The target is a TadE-like domain-containing protein from Nocardioides.

Target sequence: MPLLFLILFGTLQYGFYFFSLQAGNQAAREAARRAAVGDMPTCTAFVDYVKSRVGRANFGNTITVKRTYTNAAPNTLPATEVGDLVTVTVSYRSIDMNVPFIPTPGGTAQIETSADTRVERVEALPAVAPETCS

Starting minibinder sequence: MSKKEAIKKMKKEMEKYYNKAKKIIKEIKKDVKEEKKENPEDRENLETQEEILEFMLKLLEIFEKFLKKLD

The predicted pose of the binder on its target:
């Protein structure tokens, strides 16, 4: 009986973690594609978009969103140009059911996912600086 | 502590985690179903999320049957 309990709840705990990871990866990829075309230039609009893509996969925990632009050419800060790299990082905790003898995935159930893409349009992009939106 | 008390205590703990998991999965499944209607371009990814949630619900159904056998 105790072994069956560990198998079932271990599988459920990692199921929640995988669900959160999959949703976070999707959210990061979609957000990077939108950022690449200059969509949602304000931090508020961008964070709201990411939160909508994560849905309930954060289980009510705080979502941290980072959007970073990196120059393709070494000499072009602070202005963002077409061809620069935009990186979106999405972080939040998944649920931890705190089941006895079942380890928490990743130690803390923390999800951190990133997606990269190249900037295609610059019309509404901010001057380049690392930006944390939450 | 007697065997009967130990089994009862274990059943109570299992029911706690079962109820918590069931509630969470059902709420998320409802939200994913609504999101799929509103965002048909995301259908494939949302169907993957639904499949994960359905699998987890099937595991809970098996677990519920074991809980009933602990009486």
């Amino acid at each position: 009986m105790p072994l069956l309990f560990l198998i079932l709840f271990g599988t459920l705990q990692y199921g929640f973690y995988f669900f959160s990871l999959q949703a976070g990866n999707q959210a990061a990829r979609e957000a990077a594609r939108r950022a690449a075309v200059g969509d949602m230039p304000t931090c508020t609009a961008f964070v709201d978009y990411v939160k909508s893509r994560v849905g309930r996969a954060n289980f009510g925990n705080t979502i941290t969103v980072k959007r970073t632009y990196t120059n393709a050419a070494p000499n072009t800060l602070p202005a963002t140009e077409v061809g620069d790299l935009v990186t979106v990082t999405v972080s939040y905790r998944s649920i931890d059911m705190n089941v006895p003898f079942i380890p928490t995935p990743g130690g803390t159930a923390q999800i951190e996912t990133s997606a990269d893409t190249r900037v295609e349009r610059v019309e509404a992009l901010p001057a380049v600086a690392p930006e944390t939106c939450s | 502590m007697s065997k009967k008390e130990a089994i009862k205590k274990m059943k109570k703990e299992m029911e706690k985690y079962y109820n918590k998991a069931k509630k969470i999965i059902k709420e998320i499944k409802k939200d994913v179903k609504e999101e799929k209607k509103e965002n048909p371009e995301d259908r494939e990814n949302l169907e993957t999320q639904e499949e994960i949630l359905e699998f987890m619900l099937k595991l809970l159904e098996i677990f519920e049957k074991f809980l009933k056998k602990l009486d």

Nothing here is measured: every structure and every effect on binding comes from a computational prediction.

## Mutant 1: binder Glu35

The starting design is the first baseline, and this mutant puts serine in place of its Glu35, a first-helix residue that forms a salt bridge with target Arg53. After this change, the binder likely binds as before, and the baseline stays. Ser35 hydrogen-bonds to target Glu30, while binder Glu38 pairs with target Arg53. The neighbouring glutamate may make up for the missing charge.

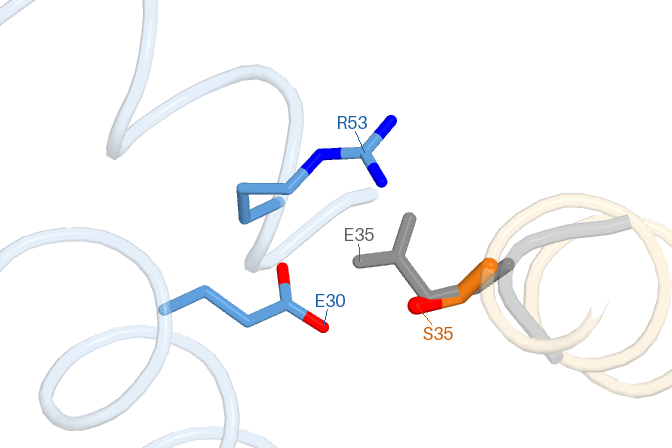
Serine (orange) in place of binder Glu35 (gray, overlaid on the new pose), with target Glu30 and Arg53 in blue. Throughout, dashed lines are the polar contacts of just the one model drawn; the discussion ignores those that don't recur across predictions.

## Mutant 2: binder Ile24

Arginine goes in place of Ile24, which lies on the first helix against target Phe16 and Phe59. The model predicts that this weakens the interface, so the change is dropped. The mutant cannot be placed reliably on the target, but a long, charged side chain is plausibly a poor match for these aromatic rings.

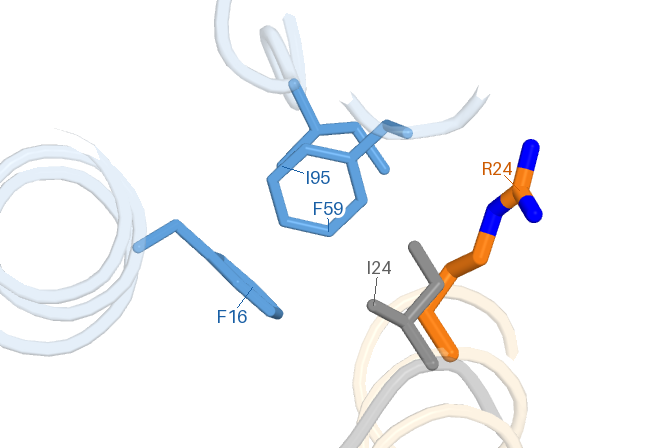
Arginine in place of binder Ile24, with target Phe16, Phe59 and Ile95.

## Mutant 3: binder Tyr17

Here asparagine stands in place of Tyr17. This first-helix tyrosine touches target Phe9 and the loop from Met97 to Pro100, where it hydrogen-bonds to the Asn98 backbone. Carrying asparagine, the binder is predicted to bind worse than the baseline, and tyrosine stays. The new pose is uncertain; asparagine is probably too short to span the same surface.

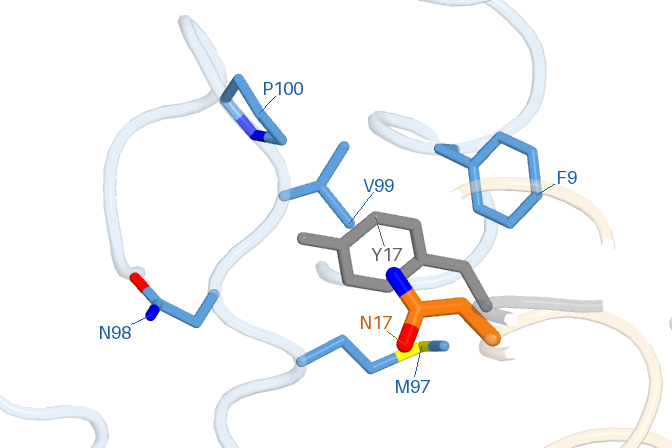
Asparagine in place of binder Tyr17, overlaid on the earlier pose, with target Phe9 and Met97 to Pro100.

## Mutant 4: binder Gln49 and Phe55

The second helix receives methionine in place of Gln49, which touches target Phe19, and lysine in place of Phe55, which touches target Thr11. Applied to the baseline, the pair is predicted to disfavor binding and is not kept. No dependable pose emerges. Losing the phenylalanine ring may cost nonpolar contact, but neither change is tested alone.

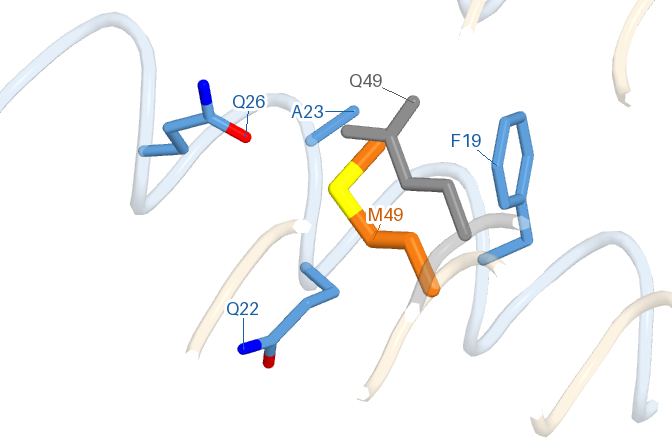
Methionine in place of binder Gln49, with target Phe19, Gln22, Ala23 and Gln26.

## Mutant 5: binder Met56

Asparagine goes in place of Met56, which sits midway along the second helix against target Leu12, Gly15 and Phe16. After this change, the binder likely binds much more tightly, and the mutant becomes the baseline.

Asn56 stays against target Gly15 and Phe16. Binder Lys20 gains a hydrogen bond to the backbone of target Met97 and binder Ile28 reaches target Phe16, though binder Leu60 leaves target Leu12. Glycine lets helices approach closely, so a shorter side chain opposite it may help the whole binder settle.

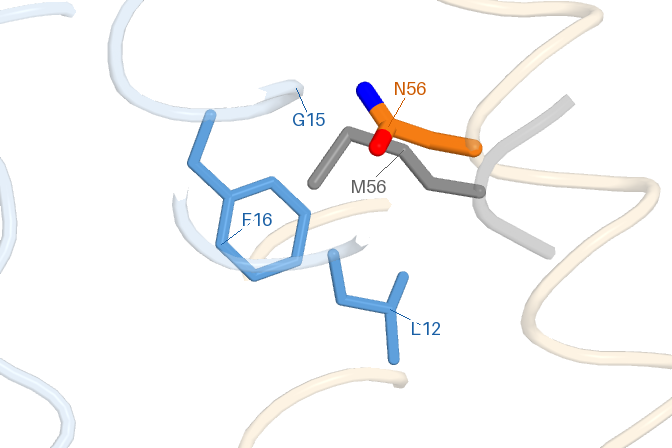
Asparagine in place of binder Met56, with target Leu12, Gly15 and Phe16.

## Mutant 6: binder Ile24 and Phe66

This mutant has leucine in place of Ile24 and glutamate in place of Phe66, late in the second helix. The isoleucine contacts target Phe16, Phe59, Ile95 and Met97; the phenylalanine contacts target Leu4, Phe5 and Leu8. The model predicts a greatly weakened interface, and both changes are dropped. The pose is unresolved. Altered branching, a charge beside nonpolar residues, or both could be responsible.

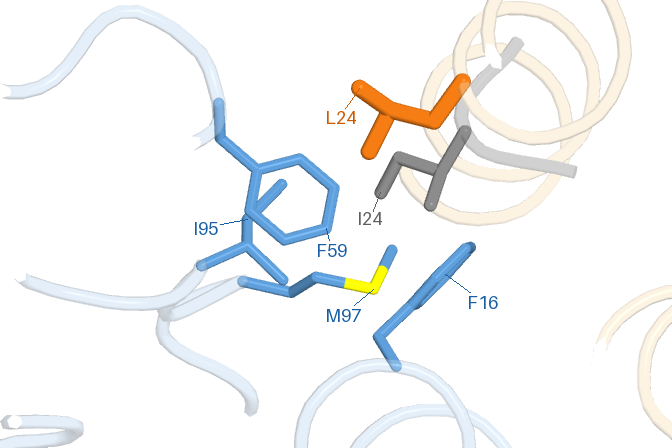
Leucine in place of binder Ile24, with target Phe16, Phe59, Ile95 and Met97.

## Mutant 7: binder Tyr17

Aspartate goes in place of Tyr17, which rests against target Phe9, Asn98, Val99 and Pro100 and retains its backbone hydrogen bond. Carrying aspartate, the binder is expected to bind far worse than the baseline, so tyrosine remains. As with asparagine, no trustworthy pose results. Together these mutants suggest that a small polar group cannot replace the ring's reach and surface.

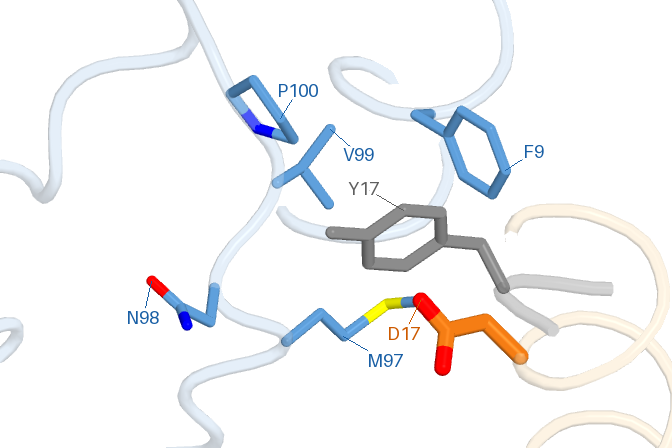
Aspartate in place of binder Tyr17, overlaid on the earlier pose, with target Phe9 and Met97 to Pro100.

## Mutant 8: binder Leu59 and Phe63

The second helix takes valine in place of Leu59, which touches target Thr11 and Leu12, and threonine in place of Phe63, which touches target Phe5 and Phe9. Applied to the baseline, the pair is predicted to favor binding, and both changes are carried forward.

The smaller residues keep those partners, and Val59 adds target Leu8. Binder Tyr18 now reaches target Phe9, and binder Leu67 reaches target Phe5. Trimming bulk may let these neighbours close in, although the credit cannot be divided between the changes.

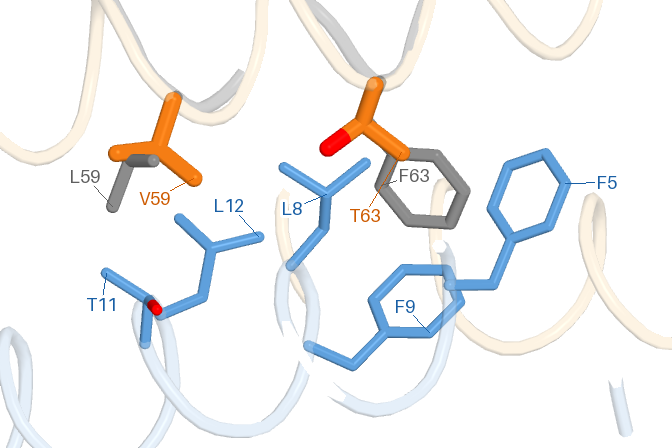
Valine in place of binder Leu59 and threonine in place of Phe63, with target Phe5, Leu8, Phe9, Thr11 and Leu12.

## Mutant 9: binder Asn45

Early in the second helix, aspartate goes in place of Asn45, which hydrogen-bonds to target Gln22 and touches target Gln26. After this change, the binder likely binds much more loosely, so asparagine stays. Asp45 keeps both contacts and adds a salt bridge to target Arg29, while binder Lys20 and Ile24 lose target Met97. The local contacts do not explain the result; a shift of the whole binder might.

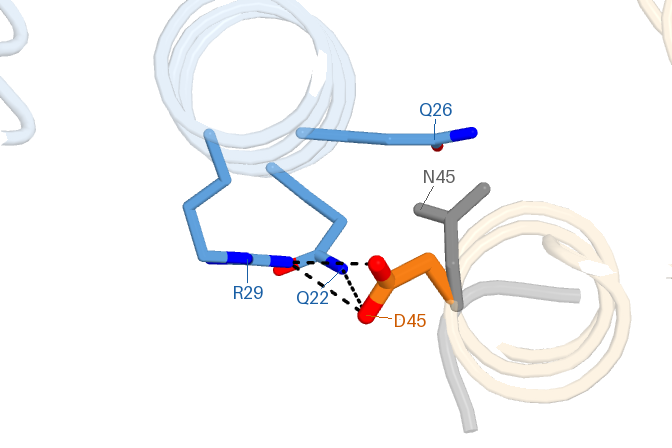
Aspartate in place of binder Asn45, with target Gln22, Gln26 and Arg29.

## Mutant 10: binder Ile25

Threonine stands in place of Ile25, a first-helix contact for target Phe16. The model predicts a weaker interface, and the change is set aside. Thr25 only grazes the ring, and binder Met10 and Met14 lose target Pro2 and Met1, respectively. Threonine is branched like isoleucine but smaller and more polar, so it probably covers the ring less well.

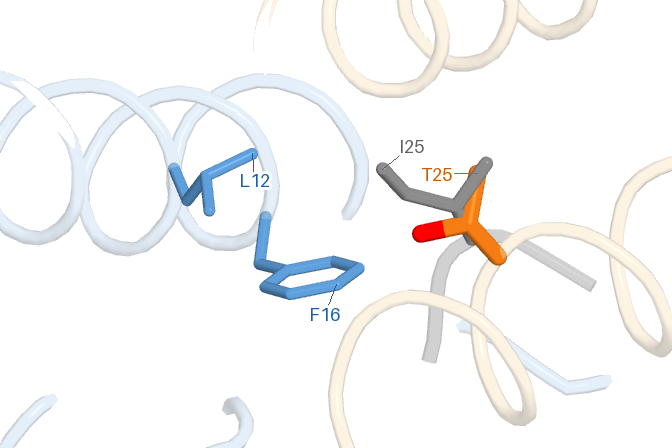
Threonine in place of binder Ile25, with target Leu12 and Phe16.

## Mutant 11: binder Leu67

Near the end of the second helix, glutamine goes in place of Leu67, which lies against target Phe5. Carrying glutamine, the binder is predicted to bind far worse than the baseline, and leucine stays. Gln67 still touches that ring, but binder Met10, Met14 and Tyr18 lose contacts with target Pro2, Met1 and Phe9. A polar amide may secure this hydrophobic end poorly even while touching it.

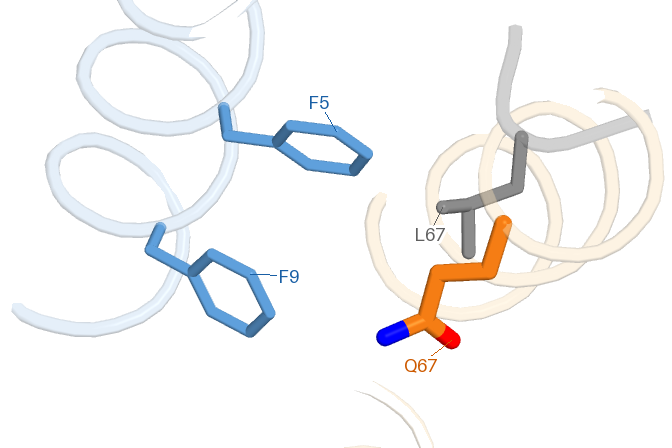
Glutamine in place of binder Leu67, with target Phe5 and Phe9.

## Mutant 12: binder Phe66

This mutant has tryptophan in place of Phe66, which now contacts target Leu4 and Phe5. Applied to the baseline, the change is predicted to be roughly neutral for binding and is not adopted. Trp66 meets the same residues, suggesting that the larger ring fits but finds nothing more to cover.

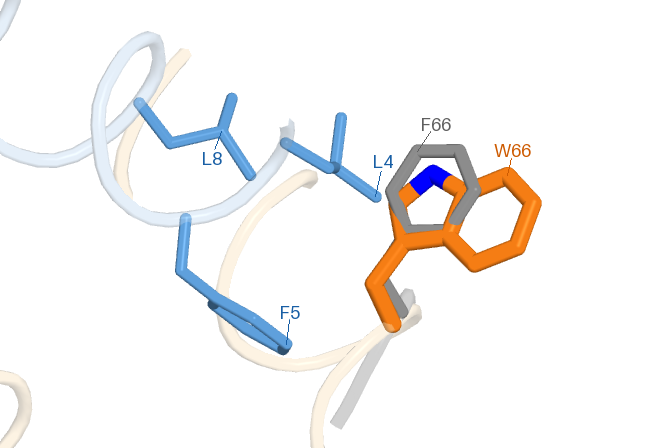
Tryptophan in place of binder Phe66, with target Leu4, Phe5 and Leu8.

## Mutant 13: binder Phe66 and Leu67

Lysine goes in place of Phe66 and asparagine in place of Leu67. Both original residues touch target Phe5, and the phenylalanine also touches target Leu4. After these changes, the binder likely binds much more loosely, and neither is kept. Its placement is too uncertain to read contacts. Given the glutamine mutant, losing Leu67 could be enough, but lysine's share is unknown.

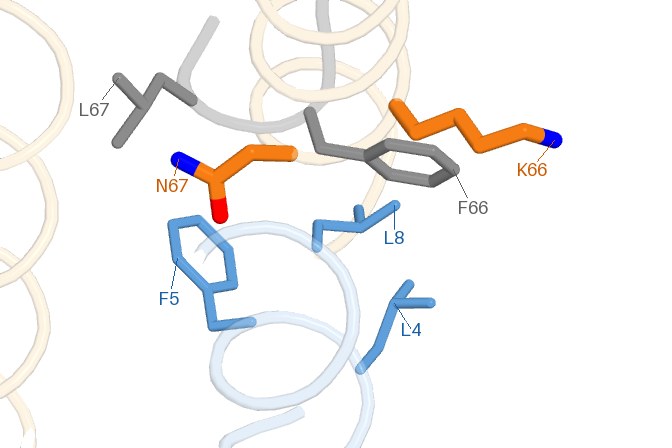
Lysine in place of binder Phe66 and asparagine in place of Leu67, with target Leu4, Phe5 and Leu8.

## Mutant 14: binder Leu67

Alanine in place of Leu67 shortens the side chain facing target Phe5. The model predicts that this greatly weakens the interface, so the baseline stands. There is no reliable pose to inspect. Since alanine is nonpolar but small, and glutamine sizeable but polar, this position seems to need both bulk and hydrophobicity.

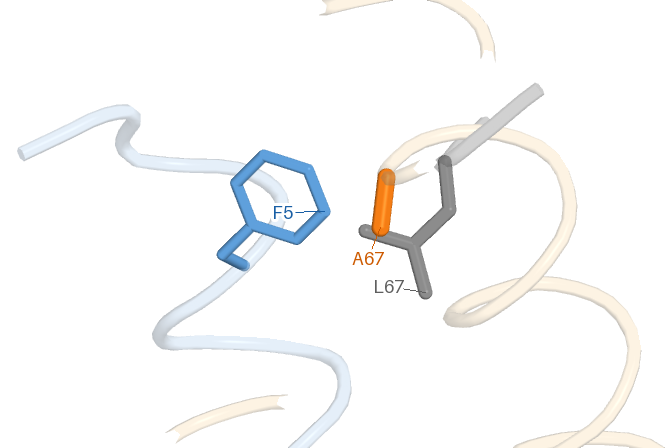
Alanine in place of binder Leu67, with target Phe5.

## Mutant 15: binder Ile28

Asparagine goes in place of Ile28, which reaches from the first helix to target Phe16, Phe19 and Phe59. Carrying this change, the binder is expected to bind much like the baseline, which is retained. Of those rings, Asn28 keeps only Phe19. New hydrogen bonds from binder Asp31 and Asn56 to the target backbone, at Ala57 and Gly15 respectively, may offset the lost packing.

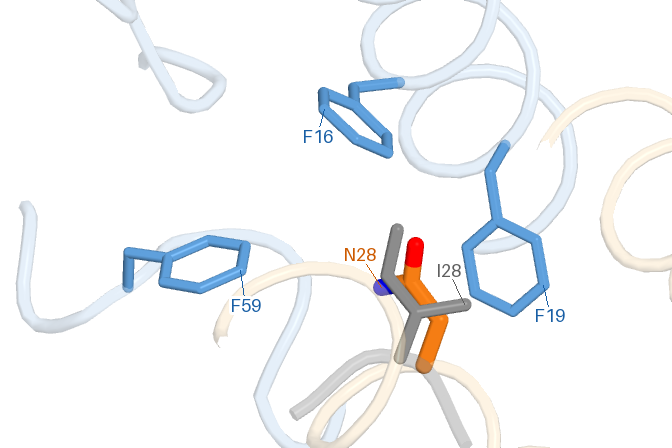
Asparagine in place of binder Ile28, with target Phe16, Phe19 and Phe59.

## Mutant 16: binder Met14 and Phe66

Histidine stands in place of Met14, a first-helix contact for target Met1, Phe5 and Phe9, and glutamate in place of Phe66, beside target Leu4 and Phe5. Applied to the baseline, the pair is predicted to leave binding about the same and is not carried forward.

Both new residues keep the old partners, and Glu66 adds target Leu8, perhaps using its carbon stem while its charge faces water. This tolerance casts suspicion on Leu24 in mutant 6, although the baseline differs and glutamate is never tested alone.

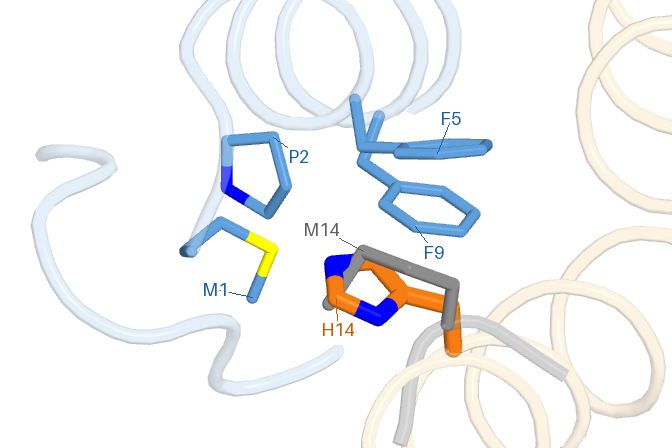
Histidine in place of binder Met14, with target Met1, Pro2, Phe5 and Phe9.

## Mutant 17: binder Glu38 and Thr48

Methionine goes in place of Glu38, which pairs with target Arg53 from the end of the first helix, and valine in place of Thr48, a second-helix contact for target Gln22. After these changes, the binder likely binds much more loosely, and both are dropped. Met38 finds no lasting partner, while Val48 still touches target Gln22. Nonpolar groups may suit this polar region poorly, even though binder Asp42 picks up target Arg53. Either change could be responsible.

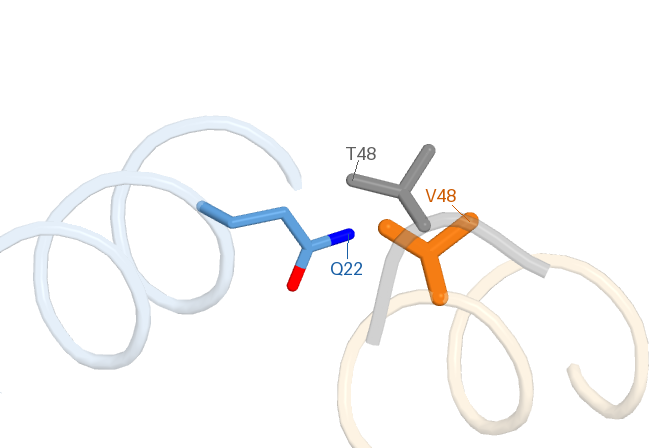
Valine in place of binder Thr48, with target Gln22.

## Mutant 18: binder Ile52

The second helix takes alanine in place of Ile52, which leans on target Phe18 and Phe19. The model predicts that the interface stays about as strong, and the baseline is unchanged. Ala52 only brushes target Phe19, while binder Asp42 gains a salt bridge to target Arg53. Either the isoleucine contributes little or the new pairing compensates.

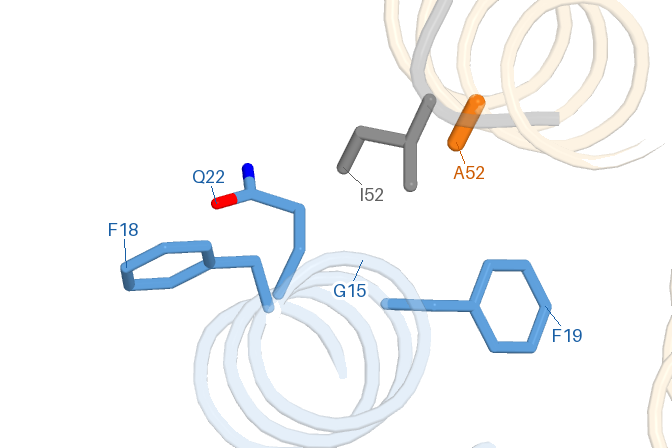
Alanine in place of binder Ile52, with target Gly15, Phe18, Phe19 and Gln22.

## Mutant 19: binder Tyr18

Glutamine goes in place of Tyr18, which extends from the first helix to target Phe9. Carrying glutamine, the binder is predicted to bind far worse than the baseline, so tyrosine stays. The mutant's pose is uncertain, but a flexible amide probably cannot replace the contact between aromatic rings that appears in mutant 8.

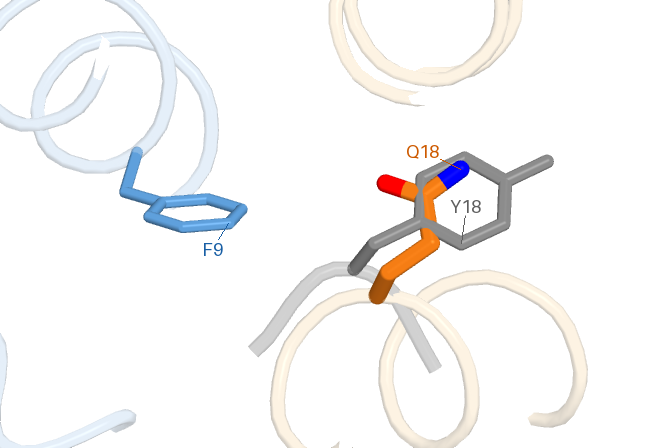
Glutamine in place of binder Tyr18, with target Phe9.

## What the target wants

The best design is mutant 8, with asparagine in place of Met56, valine in place of Leu59 and threonine in place of Phe63. It is predicted to bind far better than the starting design, and its interface is modelled with confidence.

Final sequence: MSKKEAIKKMKKEMEKYYNKAKKIIKEIKKDVKEEKKENPEDRENLETQEEILEFNLKVLEITEKFLKKLD

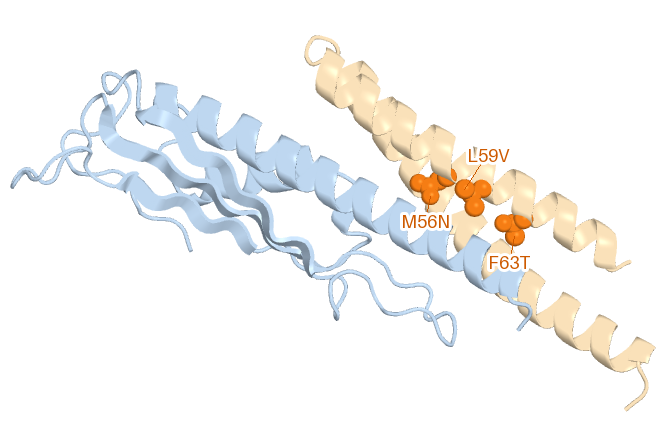
The final complex, with the target in pale blue, the binder in pale orange and the side chains changed from the start as orange spheres.

The predictions favor a binder that covers the target's hydrophobic stripe of Phe5, Phe9, Leu12 and Phe16, along with its loop from Ile95 to Pro100. On the binder, the best-supported choices are aromatic residues at 17 and 18, isoleucine at 24 and 25, and a bulky nonpolar residue such as leucine at 67. Along the middle of the second helix, the predictions favor compact side chains: asparagine at 56, and valine at 59 together with threonine at 63.

Near target Gln22, Gln26 and Arg53, they favor keeping the binder polar, with neutral Asn45 and, on the evidence of a paired change, Glu38 and Thr48. Binder positions 28, 35, 52 and 66 each tolerate a single change without predicted gain, as does 14 within a pair.

The changes to avoid, by these predictions, are small or polar replacements for binder Tyr17, Tyr18, Ile25 and Leu67, arginine at 24, and aspartate at 45, even though that aspartate offers an extra salt bridge.